Student: What is the target, and where does the binder sit?

Tutor: It is a single-stranded DNA-binding protein from Selenomonas. The site is mostly beta strands, with a loop and the end of the chain alongside. All structures and binding effects here are computer predictions, not laboratory measurements.

Student: The target sequence is MNIWSGSGRLTKEPEVRYTKAGTCVCRLNIAVDDGYGEKKQTYFLPVTVWDKFGEVCSRSLVKGQKVTIAGKIAQHSYEKDGMKRSAIEIIAREVEFGEKPKGYTGSMDDDGREIPGHIVSDDDIPF

The helical minibinder starts as SAMEELEDLRDEIYDIIRGRDNPEMMDELVWANPLWDGVKNGLISAKDGVVDMRDALREIKRLAAQ

Predicted starting complex, target first:
């Protein structure tokens, strides 16, 4: 079982590339708080959102906006200077849009799940 | 197979990066890793992943030759 879920806010604007076949890959960089008060720690996590939903995220999300993400963890390891190094990323299955920093009034569409900021959600993401 | 080719391409990228410390190569790696993940999770096909991973390897090789 490989499940990660969490809430955070974007630390910068979404980044997007397209594959040669035209598939969107969107990277979100989020800050996730764990704990409270003086024991609070903040983790900075990269999140990848693929295909149509990735494109929606890239157009709809802005720096500072809150998100809630469900997905799975991927880890990539490489060697440098004789030492193992690793990077962890979240592969999103669902991204729920939260509070925008300003000017956003929001609306809920019909089904209440994967609500991408006014338009549509598509939950046909394989895993 | 396309999956075997994809693995070989990823491994070659990591082999090049192993001996190098280049911020531009690391920037390219942050996009190559999602390609691997996309194929492994069925989000893009292995054939499509190979096309883009070949481009990533080509760019990594170009940066390494500088």
């Amino acid at each position: 079982m490989n499940i990660w879920s969490g809430s955070g806010r974007l630390t910068k604007e979404p980044e997007v590339r397209y594959t040669k076949a035209g598939t969107c890959v969107c990277r979100l960089n989020i800050a996730v708080d764990d704990g409270y008060g003086e024991k609070k720690q903040t983790y900075f996590l990269p999140v990848t959102v693929w295909d149509k939903f990735g494109e929606v995220c890239s157009r709809s999300l802005v720096k500072g906006q809150k998100v809630t993400i469900a997905g799975k963890i991927a880890q990539h390891s490489y060697e440098k200077d004789g030492m193992k190094r690793s990077a962890i990323e979240i592969i999103a299955r669902e991204v729920e849009f939260g509070e925008k920093p300003k000017g956003y009034t929001g609306s809920m569409d019909d089904d209440g799940r994967e609500i991408p900021g006014h338009i549509v959600s598509d939950d046909d993401i394989p895993f | 197979s396309a999956m075997e080719e994809l693995e070989d391409l990823r491994d070659e990228i990591y082999d090049i990066i192993r001996g190098r410390d280049n911020p531009e190569m690391m920037d390219e790696l942050v996009w190559a890793n999602p390609l691997w993940d996309g194929v492994k999770n069925g989000l893009i096909s292995a054939k499509d992943g190979v096309v883009d991973m070949r481009d990533a390897l080509r760019e990594i090789k170009r940066l390494a030759a500088q």

Does p.Leu43Phe push the binder's affinity up or down?

Tutor: Up, by prediction, so it is kept. In a binder loop, Leu43 lies against the target's Trp50 and Pro126. Phenylalanine retains those and reaches Ile91 and Phe127, so its broad ring may cover this hydrophobic patch better.

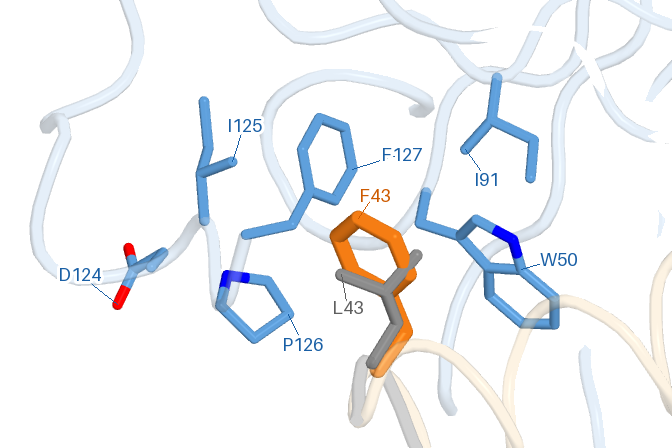
The p.Leu43Phe substitution near target Trp50, Ile91, Pro126 and Phe127, with the old side chain gray, the new one orange and target residues blue. These views use one predicted model apiece and draw its polar contacts as dashes; only those that persist from model to model count as bonds in the text.

Student: How would you rate adding p.Val30Glu and p.Lys40Glu together?

Tutor: Beneficial to predicted binding, and both are carried forward. In helix 2, position 30 keeps its backbone hydrogen bond to target Arg27 but loses valine's packing there. Position 40 has no steady partner either way. Added negative charge might suit this basic site, but the contacts don't explain the gain, and neither substitution can be credited alone.

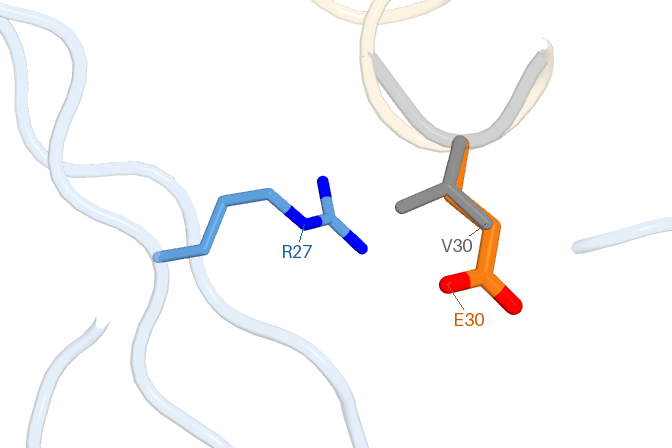
The p.Val30Glu substitution beside target Arg27.

Student: Does p.Tyr14Ile improve on the best design so far?

Tutor: No, it is a predicted regression and is dropped. Both side chains rest on target Tyr78 from helix 1, but binder Ile17 loses its hold on that ring. Other contacts return, including binder Arg18's salt bridge to target Glu79, so the cause is unclear.

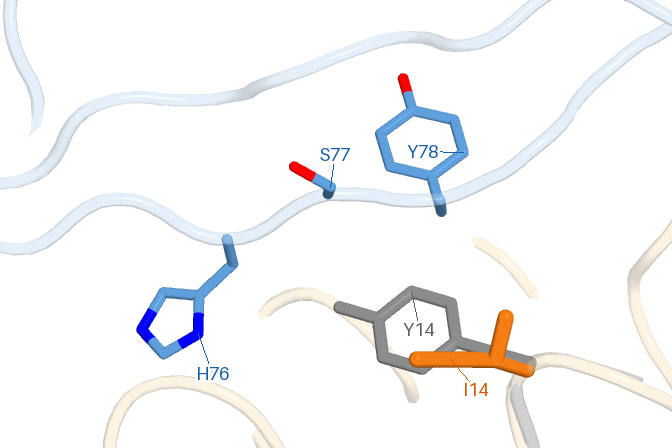
The p.Tyr14Ile substitution near target His76, Ser77 and Tyr78.

Student: Which way does p.Pro34Ile move affinity?

Tutor: Up in the model, making this mutant the best design so far. Pro34 in helix 2 only grazes the target, whereas isoleucine settles against its Val25, Arg27 and Trp50. It probably fills space that proline leaves open, and it restores a backbone NH to the helix. Binder Trp31 gives up some packing, yet the balance is favorable.

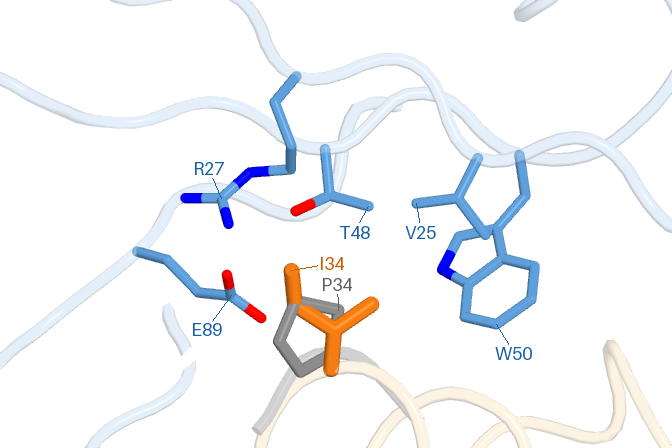
The p.Pro34Ile substitution near target Val25, Arg27 and Trp50.

Student: What is your rating of p.Trp31Asn with p.Asp48Met?

Tutor: Very harmful to predicted binding, so both are discarded. Trp31 in helix 2 covers target Arg17 and Val25, while Asp48 in helix 3 just brushes target Ala21. The mutant cannot be placed on the target with confidence. Losing the large ring is the likelier cause, though this pair cannot establish that.

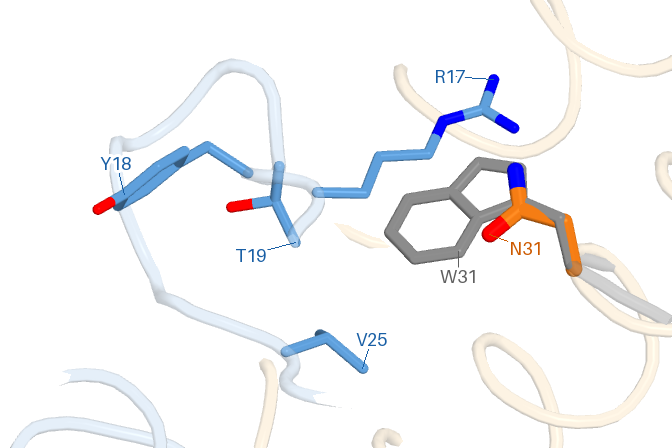
The p.Trp31Asn substitution near target Arg17 and Val25, with the mutant laid onto the earlier design's pose.

Student: Is p.Ile34Met with p.Asn41Arg an improvement?

Tutor: No, predicted binding declines, and neither stays. Methionine keeps target Val25 and Arg27 but trades Trp50 for Thr48. Asn41, in helix 2, hydrogen-bonds to target Lys72 and touches Phe127. Arginine loses both interactions, packing instead on Ile91 and the like-charged Lys72. Repulsion, poorer fit or both could be responsible.

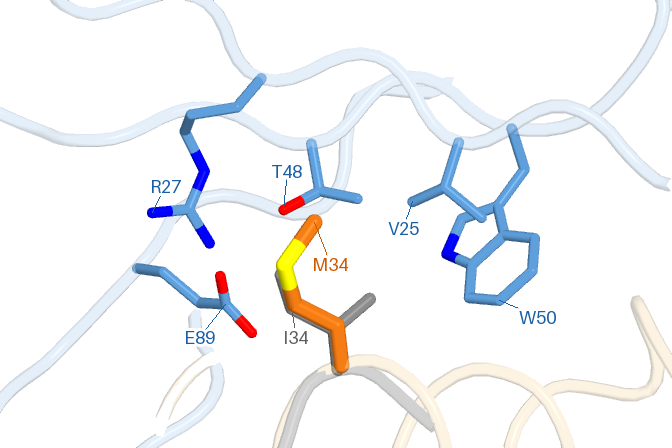
The p.Ile34Met substitution near target Val25, Arg27, Thr48 and Trp50.

Student: Does p.Arg20Phe raise or lower affinity?

Tutor: Neither, the prediction suggests, so it is not adopted. This binder loop position hardly meets target Lys80 with either side chain, presumably leaving the ring little to grip.

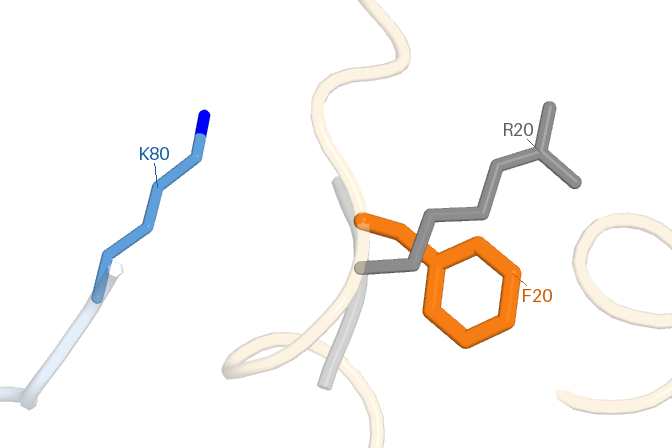
The p.Arg20Phe substitution beside target Lys80.

Student: How do you rate the reversal, p.Phe43Leu?

Tutor: Most likely neutral for predicted binding, and Phe43 stays. Leucine holds target Trp50 but lets go of Ile91, Pro126 and Phe127. The contacts don't explain why that costs so little. Phenylalanine's earlier advantage may depend on the surrounding sequence, which has since changed.

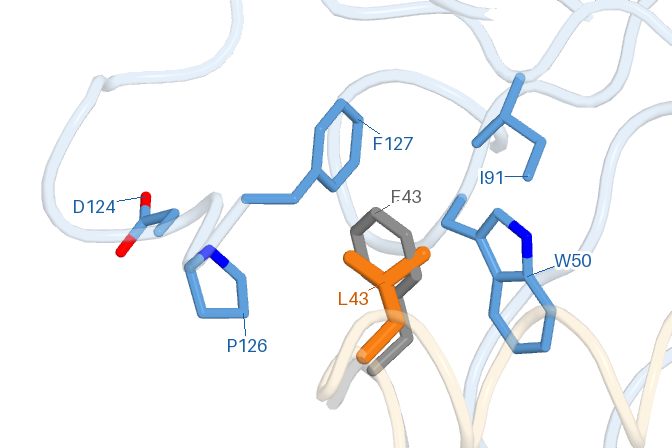
The p.Phe43Leu substitution near target Trp50, Ile91, Pro126 and Phe127.

Student: Does combining p.Leu35Met and p.Asp52Gly improve binding?

Tutor: No, it is predicted to be neither better nor worse, so both are set aside. Position 35 in helix 2 only skims the target either way. In helix 3, glycine loses Asp52's packing on target Thr19 and Lys20 and its hydrogen bond to the Lys20 backbone. Binder Asp55's salt bridge to that lysine also goes. A new bridge from binder Asp27 to target Arg27 may compensate.

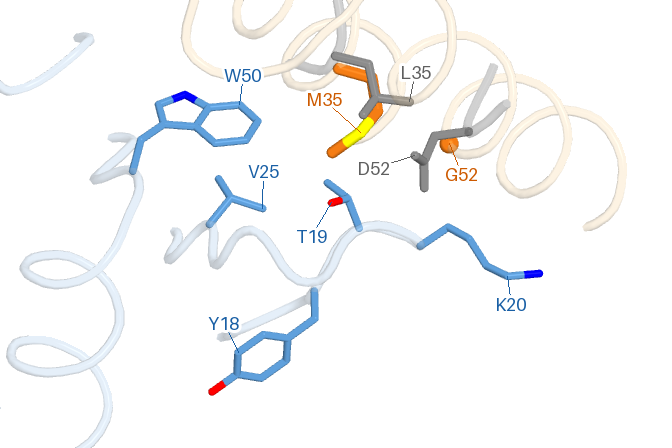
The p.Asp52Gly and p.Leu35Met substitutions near target Thr19, Lys20, Val25 and Trp50.

Student: Is affinity higher or lower with p.Asp55Asn?

Tutor: Neither, as modelled, and Asp55 remains. The neutral amide loses helix 3's salt bridge to target Lys20 and finds no lasting partner. That bridge may be worth little, as is common when water competes for charges.

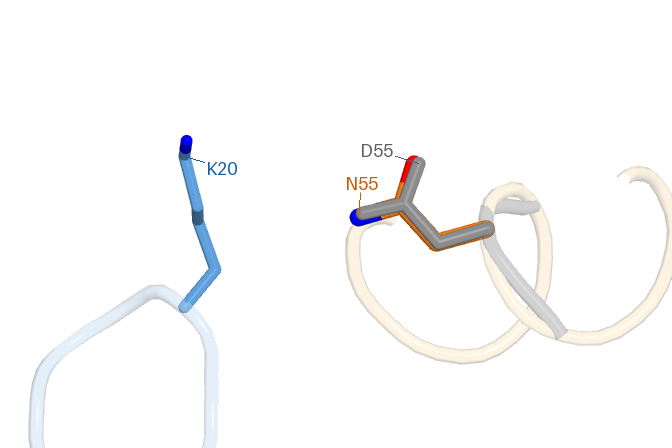
The p.Asp55Asn substitution beside target Lys20.

Student: How would you judge p.Trp31Met?

Tutor: Most likely harmful to predicted binding, so tryptophan stays. Methionine still touches target Arg17 but loses Val25, and binder Ile34 comes away from target Arg27. A flexible chain seems a poor replacement for a flat ring across this strand surface.

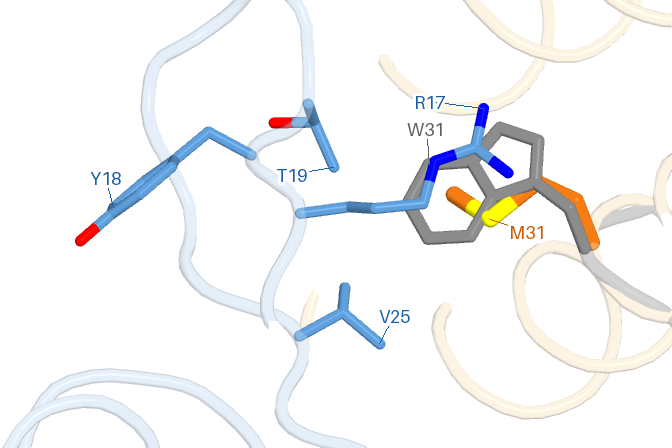
The p.Trp31Met substitution near target Arg17 and Val25.

Student: Does p.Arg20Tyr make a better binder?

Tutor: No, predicted binding is level, and it is passed over. A glancing contact with target Lys80 becomes a backbone hydrogen bond. As with phenylalanine, the side chain here appears to matter little.

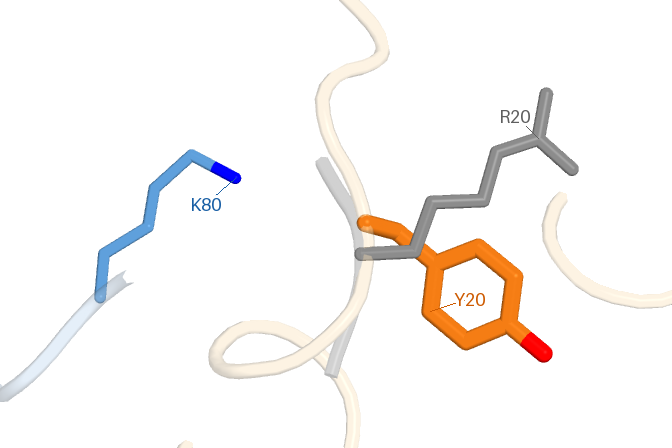
The p.Arg20Tyr substitution beside target Lys80.

Student: Does p.Glu30Arg send affinity up or down?

Tutor: Neither direction is predicted, so Glu30 is retained. In the best design so far, it now forms a salt bridge with target Arg27. Arginine puts a like charge there, but bridges to target Glu89, packs on Pro46 and hydrogen-bonds to Asn29 and the Leu28 and Val47 backbones. These gains plausibly offset the repulsion.

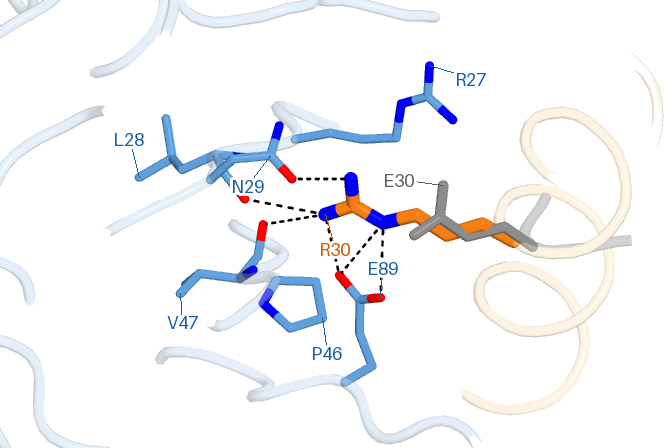
The p.Glu30Arg substitution near target Arg27, Asn29, Pro46 and Glu89.

Student: What rating does p.Asn41Ser get?

Tutor: Probably neutral for computed binding, and it is not kept. Serine preserves the hydrogen bond to target Lys72 while losing touch with Phe127. A small polar side chain seems sufficient.

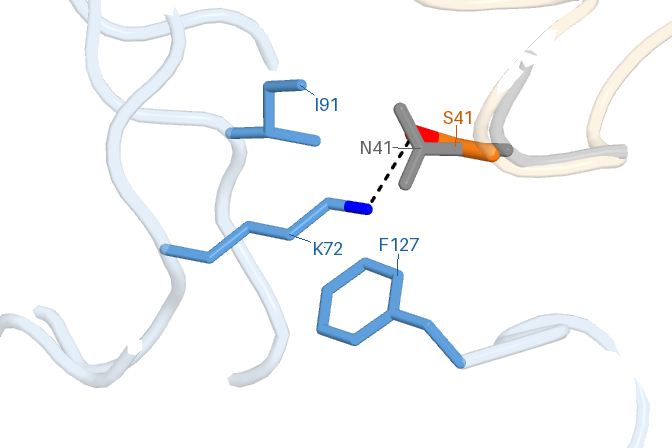
The p.Asn41Ser substitution near target Lys72 and Phe127.

Student: Is p.Glu30Arg with p.Trp31Phe a step forward?

Tutor: No, predicted binding holds steady, and neither is adopted. Arg30 again exchanges the bridge to target Arg27 for one to Glu89. Phe31 covers target Arg17 and Val25 as tryptophan does. Since p.Glu30Arg alone is neutral, the smaller ring seems to serve where methionine falls short.

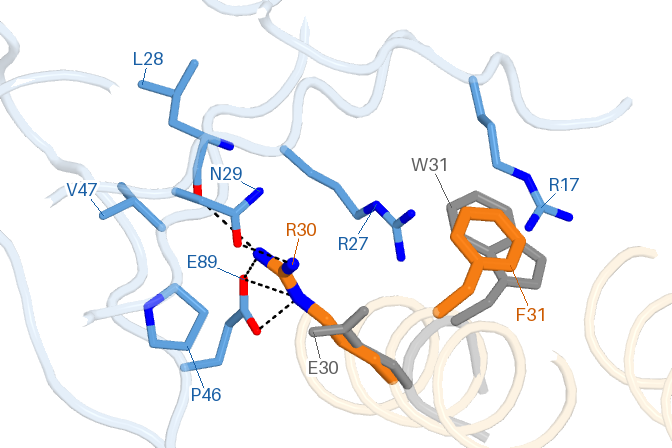
The p.Glu30Arg and p.Trp31Phe substitutions near target Arg17, Arg27 and Glu89.

Student: Do p.Tyr14Gln and p.Glu30Asp together lift or reduce affinity?

Tutor: Neither, by prediction, so both are left out. Aspartate keeps the salt bridge to target Arg27. Glutamine replaces packing on target Tyr78 with a hydrogen bond to the Ser77 backbone. Position 14 therefore need not be aromatic, at least in this pairing; perhaps that bond offers compensation that isoleucine cannot.

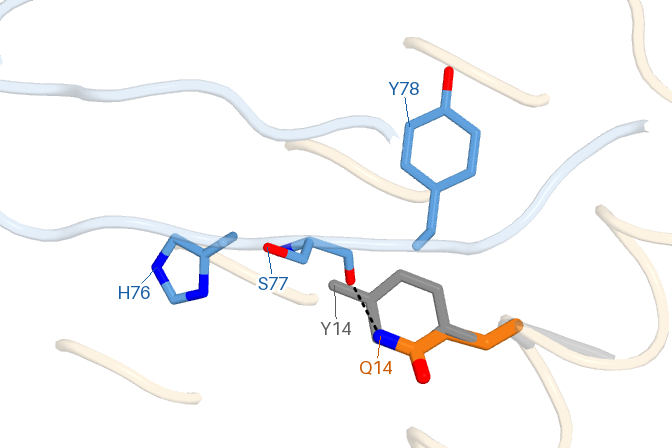
The p.Tyr14Gln substitution near target His76, Ser77 and Tyr78.

Student: Which design is best overall?

Tutor: The one carrying p.Val30Glu, p.Pro34Ile, p.Lys40Glu and p.Leu43Phe. It is predicted to bind far better than the start, with a confidently modelled interface.

Its sequence is SAMEELEDLRDEIYDIIRGRDNPEMMDELEWANILWDGVENGFISAKDGVVDMRDALREIKRLAAQ

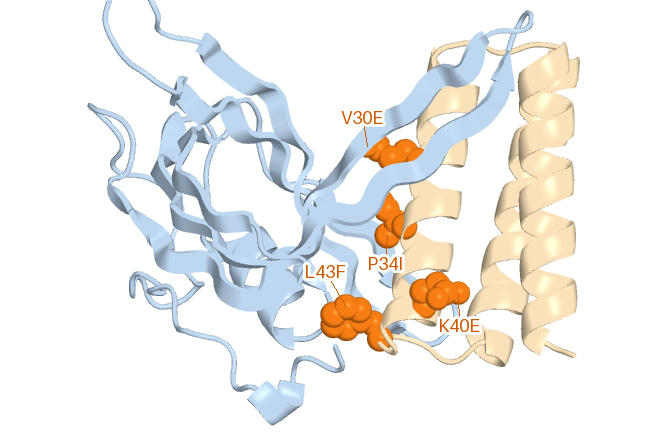
The final complex, with the target pale blue, the binder pale orange and side chains that differ from the start as orange spheres.

Student: What does this target want from a binder?

Tutor: The predictions favor hydrophobic coverage from helix 2 and the following loop. That means an aromatic ring at binder position 31 over target Arg17 and Val25, isoleucine at 34 against Val25, Arg27 and Trp50, and phenylalanine at 43 by Trp50 and Phe127, though leucine does about as well there once the other substitutions are present.

Around that core, they favor asparagine or serine at binder position 41 for target Lys72, and tyrosine at 14 for target Tyr78, with glutamine a possible alternative. Binder position 30 accepts either charge, apparently because each finds a partner, while 20 and 55 tolerate the changes tried.

They argue against losing the ring at 31, placing isoleucine at 14, and combining methionine at 34 with arginine at 41.